The target was uL24, a protein of the large ribosomal subunit. The site lay mainly in its C-terminal portion, on a group of short strands and the adjoining loops.

Target sequence: MAARKAHKLHVKQGDSVQVIAGQDKGKVGQVQRALPQERKVVVEGVNVKTKHRKPQQQGESGQIQTFEAPIDSSNVMLYSNQYACASRIAHTYAEDGRKVRMLKKTGEILD

The binder was an antibody Fv with this starting sequence: VH: QVQLVQSGAEVKKPGSSVKVSCKASGGSFNYAFFHWVRQAPGQGLEWIGRILVLFDKTNYNQKFKGRATITADKSTSTAYMELSSLRSEDTAVYYCARVIPGMTSADIYWGQGTLVTVSS VL: QIQLTQSPSSLSASVGDRVTITCSASSSNKNLYWYQQKPGKAPKAWIYYATNLSSGVPSRFSGSGSGTDYTLTISSLQPEDFATYYCQQEDVEGATFGGGTKVEIK

Predicted structure:
């Protein structure tokens, strides 16, 4: 069985992103987790699912819990909170030689 | 030390064009906006336009669209603003300003200004 | 097109006075700047993103506000604070300056 390869994602944990496709299109949220092996991300407030928990004690009512399920990373773009817009990224180099991400629309350096 | 050094004062006739330069040193050129702003005698600041150098992306104040052209030369770290069809009302000091926006900060510097006088 | 209205257009105050300058925007935005300009000089960045002092700006200056209404405050005016102050709004389409507030020392 072949091992799943990690994909290089354009987004990282902590980034603000906007959903550009699917039922949550237009929503803005922070990336809570990146899942490179699956090319997916978990975004706050996006792809919210419910789980019905049965009562564990006599007399206790059942519970409904919510969580964010992963979405395809291709369905999000980086979002500038400062400029209130989504933007594609470019790569450039910091003064110390590290490769860093930059928002094409705003010029903001992300890393 | 960041410096923006602008070209010298100019005297122009109505109907002609002027091209003001802004040479940057001591900081990033490619990852900056260069704004152009003018100030007529006794008046406030008026935004002309800007360029995001890396992507050659420009925005203009609608008032100057069609007359102003903002460019940048990465090889010389110099931004330019050309204003055509000059009128006496275009007499002003023209400033360049470099802005590097960050997610939590901004890095902003101004040139010394260039007086452009439009007279017959 | 976003418009910025600064108030007052000018004021006179004594050394030690508290001075307040306002800037009202025609629409909400997050990118508001303040600049100080002295006669015959280029403007200097003074406050960025509404509340953050630029390097070298004395702590007697502060910026506040959000949405459409912003304030620059000088807690105790000093002789070197004689200048004109401009607000500037910026978005992905460009920038707009307010009309300026000239601060004169009595």

Numbering is sequential along each chain. Binder residues carry the prefix VH or VL, and residues without a prefix belong to the target. All structures and outcomes were computed, and none was measured by experiment. Each trial was made from, and compared with, the best design so far, called the reference.

The pair VH L52S and VH F55V, applied to the starting design, yielded a binder predicted to be looser. In the reference, VH L52 rested on G107, and VH F55 lay against A90, M102 and K104. The variant could not be placed reliably, so its contacts were unknown. Shrinking both side chains may have removed too much nonpolar surface, but neither substitution could be blamed alone.

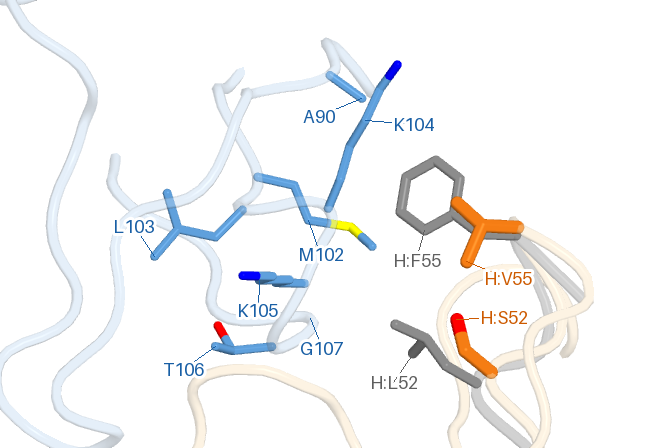
VH L52S and VH F55V overlaid on the reference pose near A90, M102, K104 and G107, with old side chains gray, new ones orange and target residues blue. Each close-up shows one of several predicted models, with close polar atoms joined by dashes; the text follows the consensus of the predictions, so the two can differ.

With VH F55L, predicted binding stayed about where it was. Leucine kept M102 and K104 but no longer reached A90, while contacts elsewhere were both gained and lost. An aliphatic side chain could apparently stand in for the ring. The reference was unchanged.

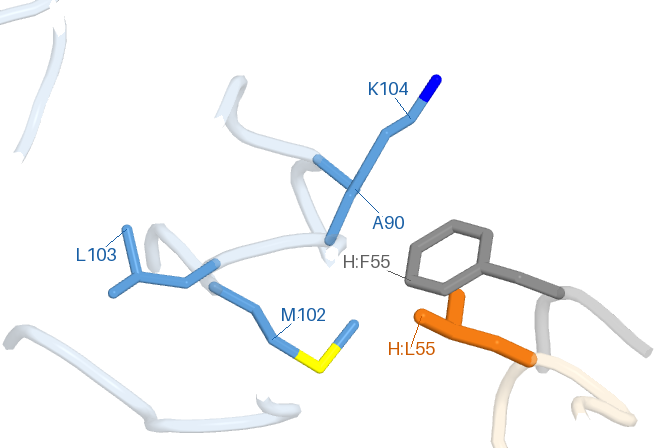
VH F55L beside A90, M102 and K104.

VH P101A was classed by the computation as affinity-reducing. This CDR-H3 proline had packed against E108, and the alanine variant gave no dependable pose. Proline restricts the backbone, so its removal may have cost the loop its shape as well as a contact. The proline was retained.

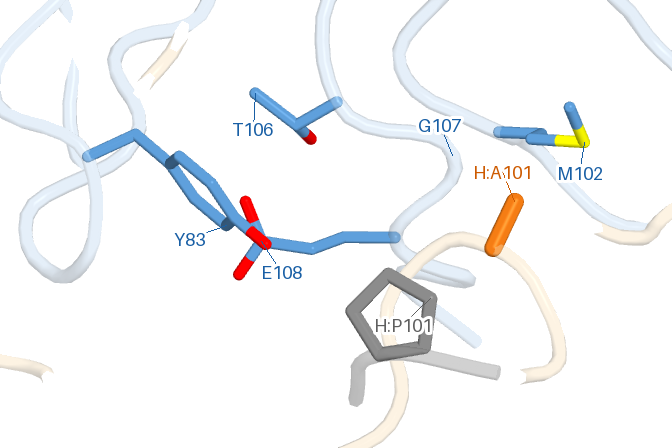
VH P101A overlaid on the reference pose near T106, G107 and E108.

With VH M103R present, the binder's modelled hold on the target remained much the same. Methionine had lain against L110, whereas arginine only grazed I109 and found no partner for its charge. The starting design remained the reference.

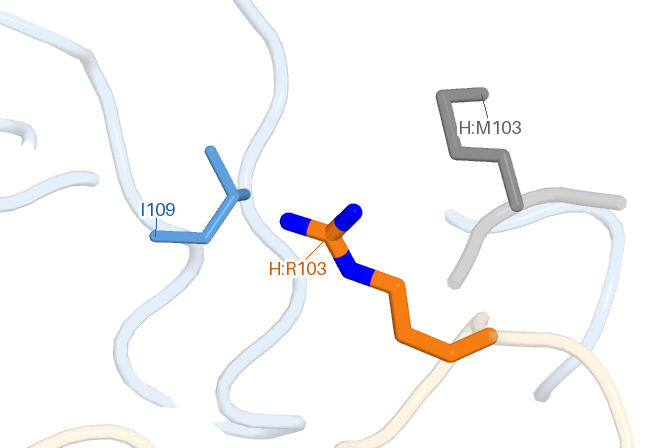
VH M103R near I109, with the old binder overlaid on the new pose.

VH Y31L yielded a binder predicted to be tighter. The CDR-H1 tyrosine had hydrogen-bonded to T92 and packed against both T92 and M102, and leucine kept only the packing with T92. Elsewhere, however, the backbone of VH S28 gained a hydrogen bond to E95, and VH P101 met G107. The smaller side chain may have let the loops settle closer, which shows why a substitution should be judged across the whole interface. This variant became the reference.

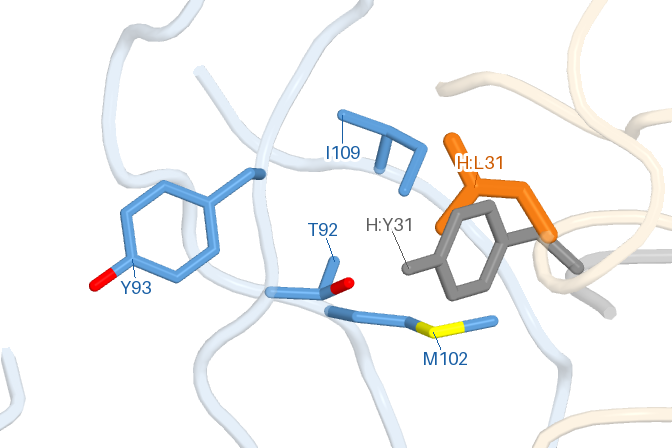
VH Y31L among T92, Y93, M102 and I109.

Computed binding stayed put with VH S28K. The backbone hydrogen bond to E95 gave way to a glancing contact, and lysine formed no salt bridge with that glutamate. Nearby opposite charges do not necessarily pair. The substitution was not kept.

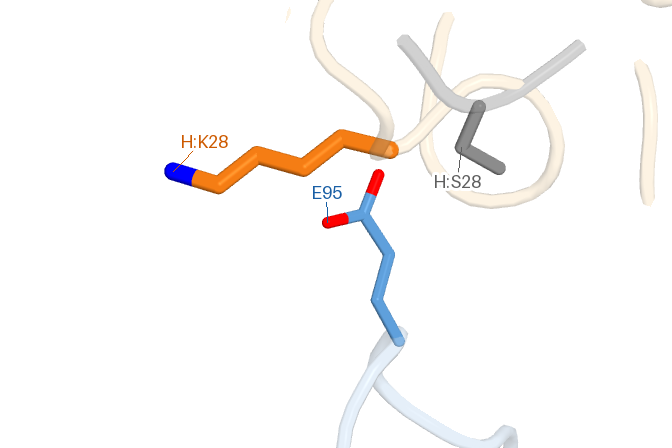
VH S28K beside E95.

VH M103R, now made alongside VH L31, was predicted to be affinity-enhancing. Methionine had packed against E108 and L110. Arginine formed a salt bridge with D15 and a hydrogen bond to the L110 backbone, while its own backbone bonded to Q82 and I109. VH P101 also gained a backbone bond to I109, VH F33 reached G107, and VL N31 moved its hydrogen bond from Q82 to Y83. This network seemingly outweighed the nearby positive charge of R101. Because the same substitution had been neutral before, its benefit appeared to depend on VH Y31L. The new reference carried both.

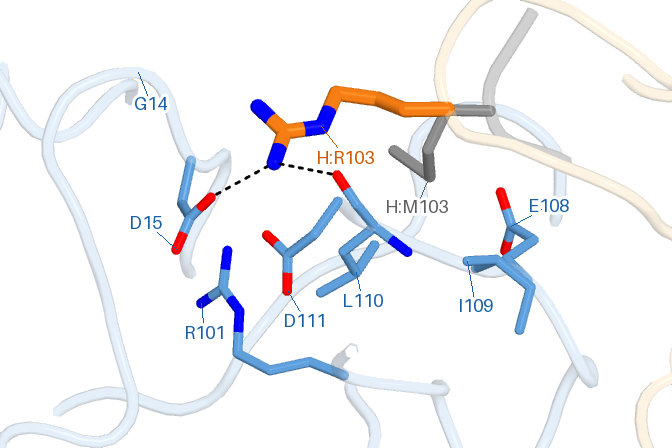
VH M103R among D15, R101, E108, I109 and L110.

With VL K30Q in place, the binder's grip was expected to hold steady. Lysine had leaned on Q82, and glutamine merely brushed it, suggesting that this CDR-L1 contact contributed little. The reference stood.

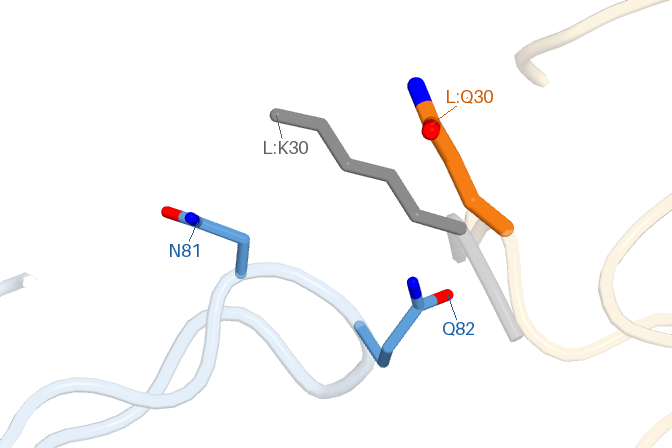
VL K30Q near N81 and Q82.

VL Y49N gave a looser binder in the prediction. The CDR-L2 tyrosine had packed against Q82, but the shorter asparagine made no lasting contact. Although VL N31 regained its bond to Q82, VH F33 lost T106 and G107, and VH P101 lost its backbone bond to I109. The ring may therefore have helped to seat both variable domains. Tyrosine stayed.

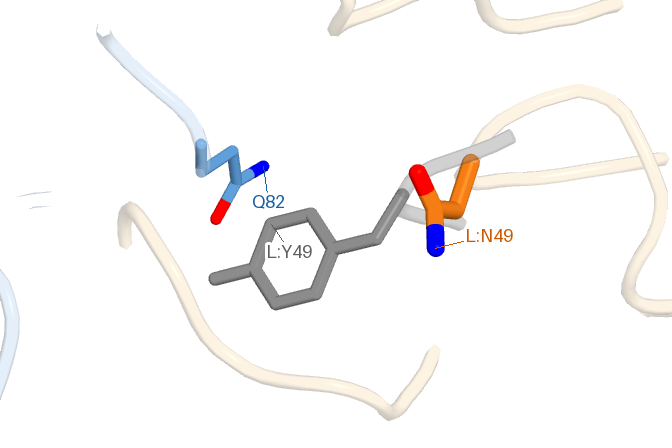
VL Y49N beside Q82.

Modelled binding hardly moved with VH L52N. In this reference, leucine only skimmed G107, and asparagine made similarly faint contact with M102 and G107. There was probably little packing to lose. The substitution was not carried forward.

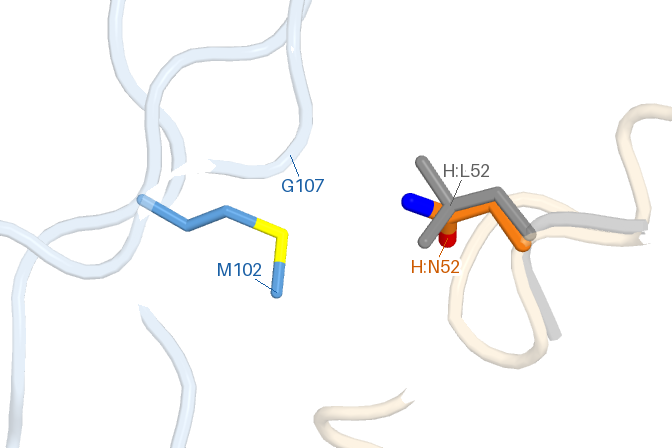
VH L52N near M102 and G107.

The computation placed VH R98N in the affinity-reducing class. Neither arginine nor asparagine touched the target consistently, so the contacts did not explain the result. A residue at the base of CDR-H3 can support the loop's conformation, which was one possible reason. Arginine was retained.

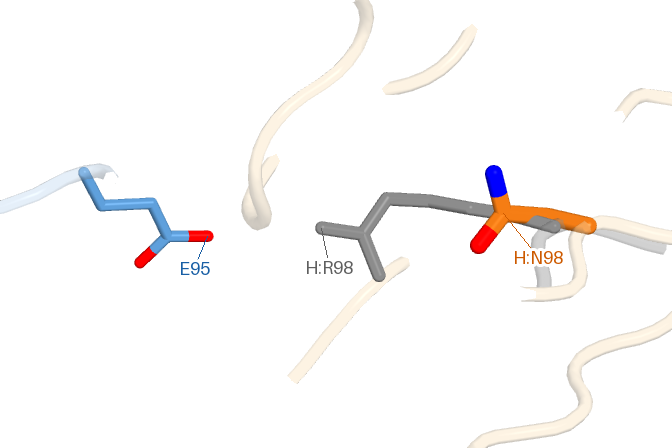
VH R98N shown with E95.

With VL D91V present, the predicted hold was essentially unchanged. Aspartate and valine each just grazed Y83, so this CDR-L3 position seemed too peripheral for the lost charge to matter. The reference was kept.

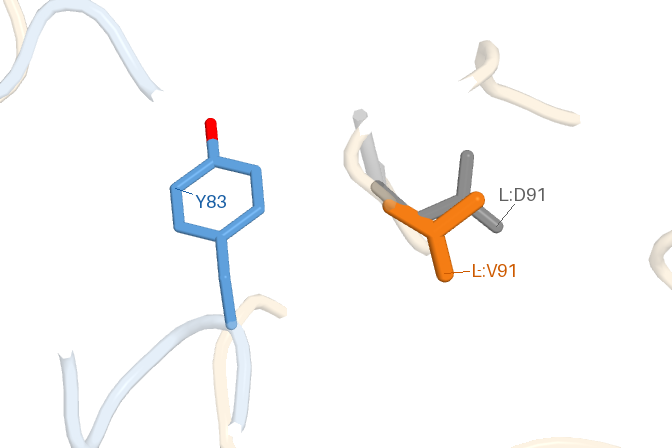
VL D91V beside Y83.

VH G26N yielded a binder computed to be equivalent to the reference. Both residues lay at the fringe of contact with E95, and the added CDR-H1 side chain found no firm partner. Glycine stayed.

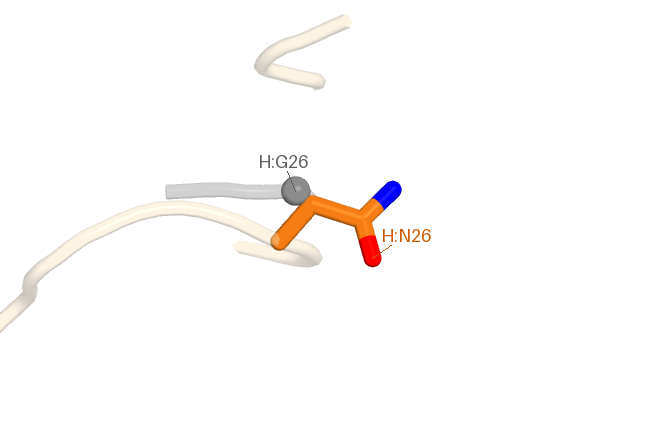
VH G26N, with no target residue close enough to be drawn.

Expected binding stayed level with VH F33Y. Phenylalanine had covered T106 and G107. Tyrosine still packed against T106 and added a hydrogen bond to its backbone, but gave up G107. The gain and loss may have cancelled, particularly as a hydroxyl must shed water to bond at an interface. The substitution was not adopted.

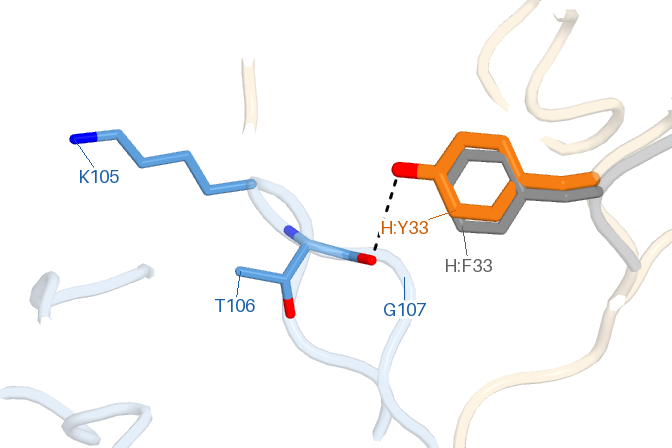
VH F33Y beside K105, T106 and G107.

VL K30Y was predicted to be affinity-neutral. Tyrosine lay against A84 where lysine had lain against Q82, apparently an even exchange. As with glutamine, the position proved tolerant, and the reference stood.

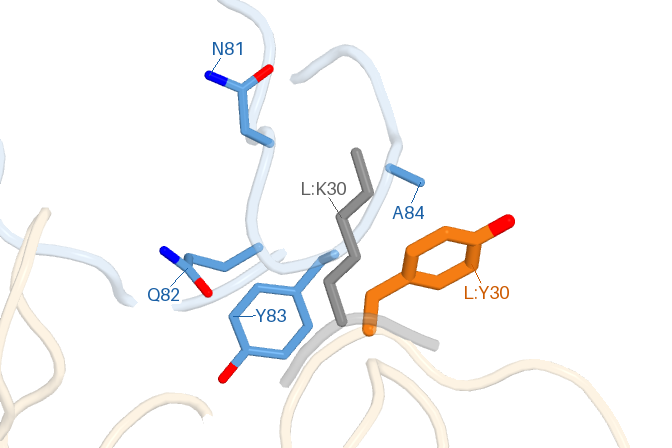
VL K30Y near Q82, Y83 and A84.

With VH R98Y and VL V92E both present, the binder's hold was predicted to loosen greatly. VH R98 had made no stable target contact, while VL V92 had packed against K105. No trustworthy pose emerged for the variant, so nothing showed whether glutamate could pair with that lysine. The earlier loss with VH R98N cast suspicion on removing the arginine, but the two effects could not be separated. Neither substitution was kept.

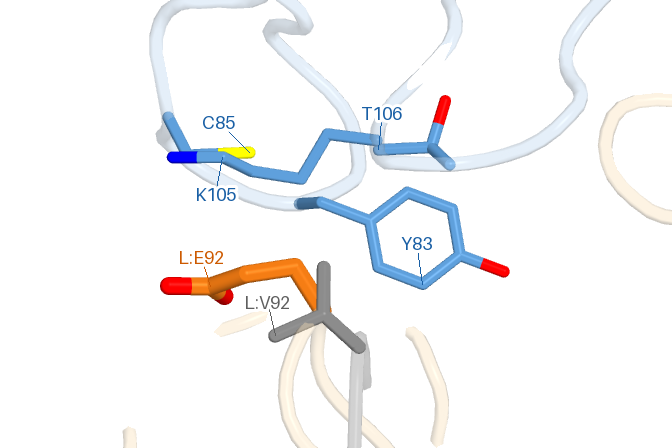
VL V92E near Y83, C85, K105 and T106.

VH F55L and VH G102L together yielded a binder predicted to be tighter. VH L55 packed against K104, as phenylalanine had in this reference, and VH L102 touched E108 and I109 as lightly as glycine had. The visible gain was nearby, where VH L52 came to rest on M102. The contacts explained little, though a subtle adjustment of the loops was possible. VH F55L had been neutral in a different background and VH G102L was never tried alone, so the credit belonged to the pair. Both were carried forward.

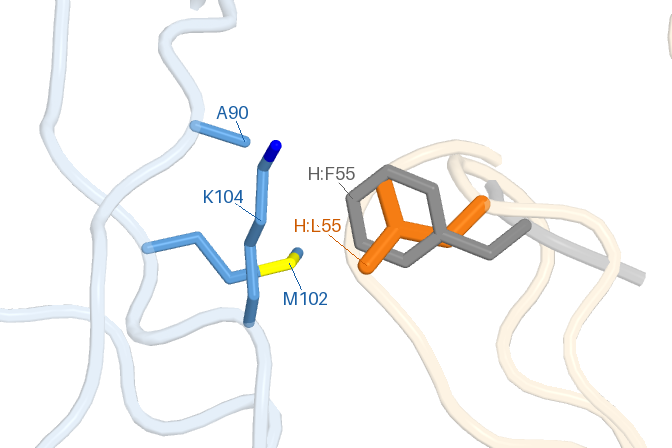
VH F55L shown with A90, M102 and K104.

The best design of the series thus combined VH Y31L, VH F55L, VH G102L and VH M103R. Its predicted binding was far better than that of the start, and its interface was modelled with confidence.

Final sequence: VH: QVQLVQSGAEVKKPGSSVKVSCKASGGSFNLAFFHWVRQAPGQGLEWIGRILVLLDKTNYNQKFKGRATITADKSTSTAYMELSSLRSEDTAVYYCARVIPLRTSADIYWGQGTLVTVSS VL: QIQLTQSPSSLSASVGDRVTITCSASSSNKNLYWYQQKPGKAPKAWIYYATNLSSGVPSRFSGSGSGTDYTLTISSLQPEDFATYYCQQEDVEGATFGGGTKVEIK

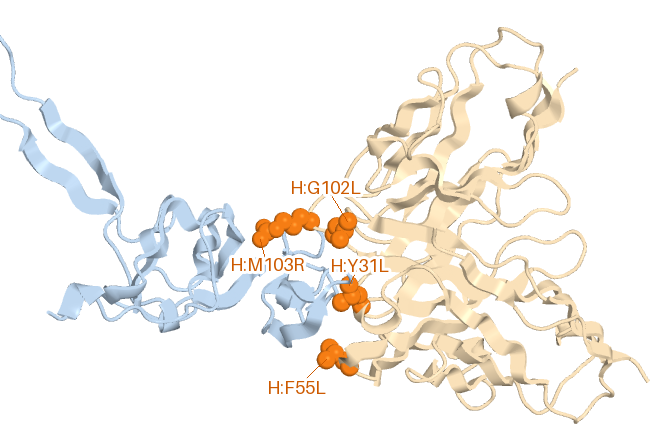
The whole final complex, with the target pale blue, the binder pale orange and the side chains that differ from the start as orange spheres.

Against this target, the predictions favored nonpolar packing from CDR-H1 and CDR-H2. Leucine was preferred to tyrosine at VH 31, against T92 and I109, and either phenylalanine or tyrosine served at VH 33 over T106. Leucines at VH 52, VH 54 and VH 55 covered the surface around M102 and K104, flanked by hydrogen bonds from VH S28, VH N30 and VH K57. In CDR-H3, the predictions favored proline at VH 101, its backbone paired with I109, and, once VH L31 was present, arginine at VH 103 reaching D15. VH L102 was favored in company with VH L55. On the light chain, the best model placed the ring of VL Y49 on Q82, VL E90 on Y83 and VL V92 on K105.

The predictions argued against replacing VH R98 despite its lack of steady contacts, changing VH P101 to alanine, shortening VL Y49 to asparagine, or shrinking VH 52 and VH 55 together. The pairing of VH R98Y with VL V92E fared worst. Substitutions at the rim, at VH 26, VH 28, VL 30 and VL 91, were tolerated but brought no predicted gain.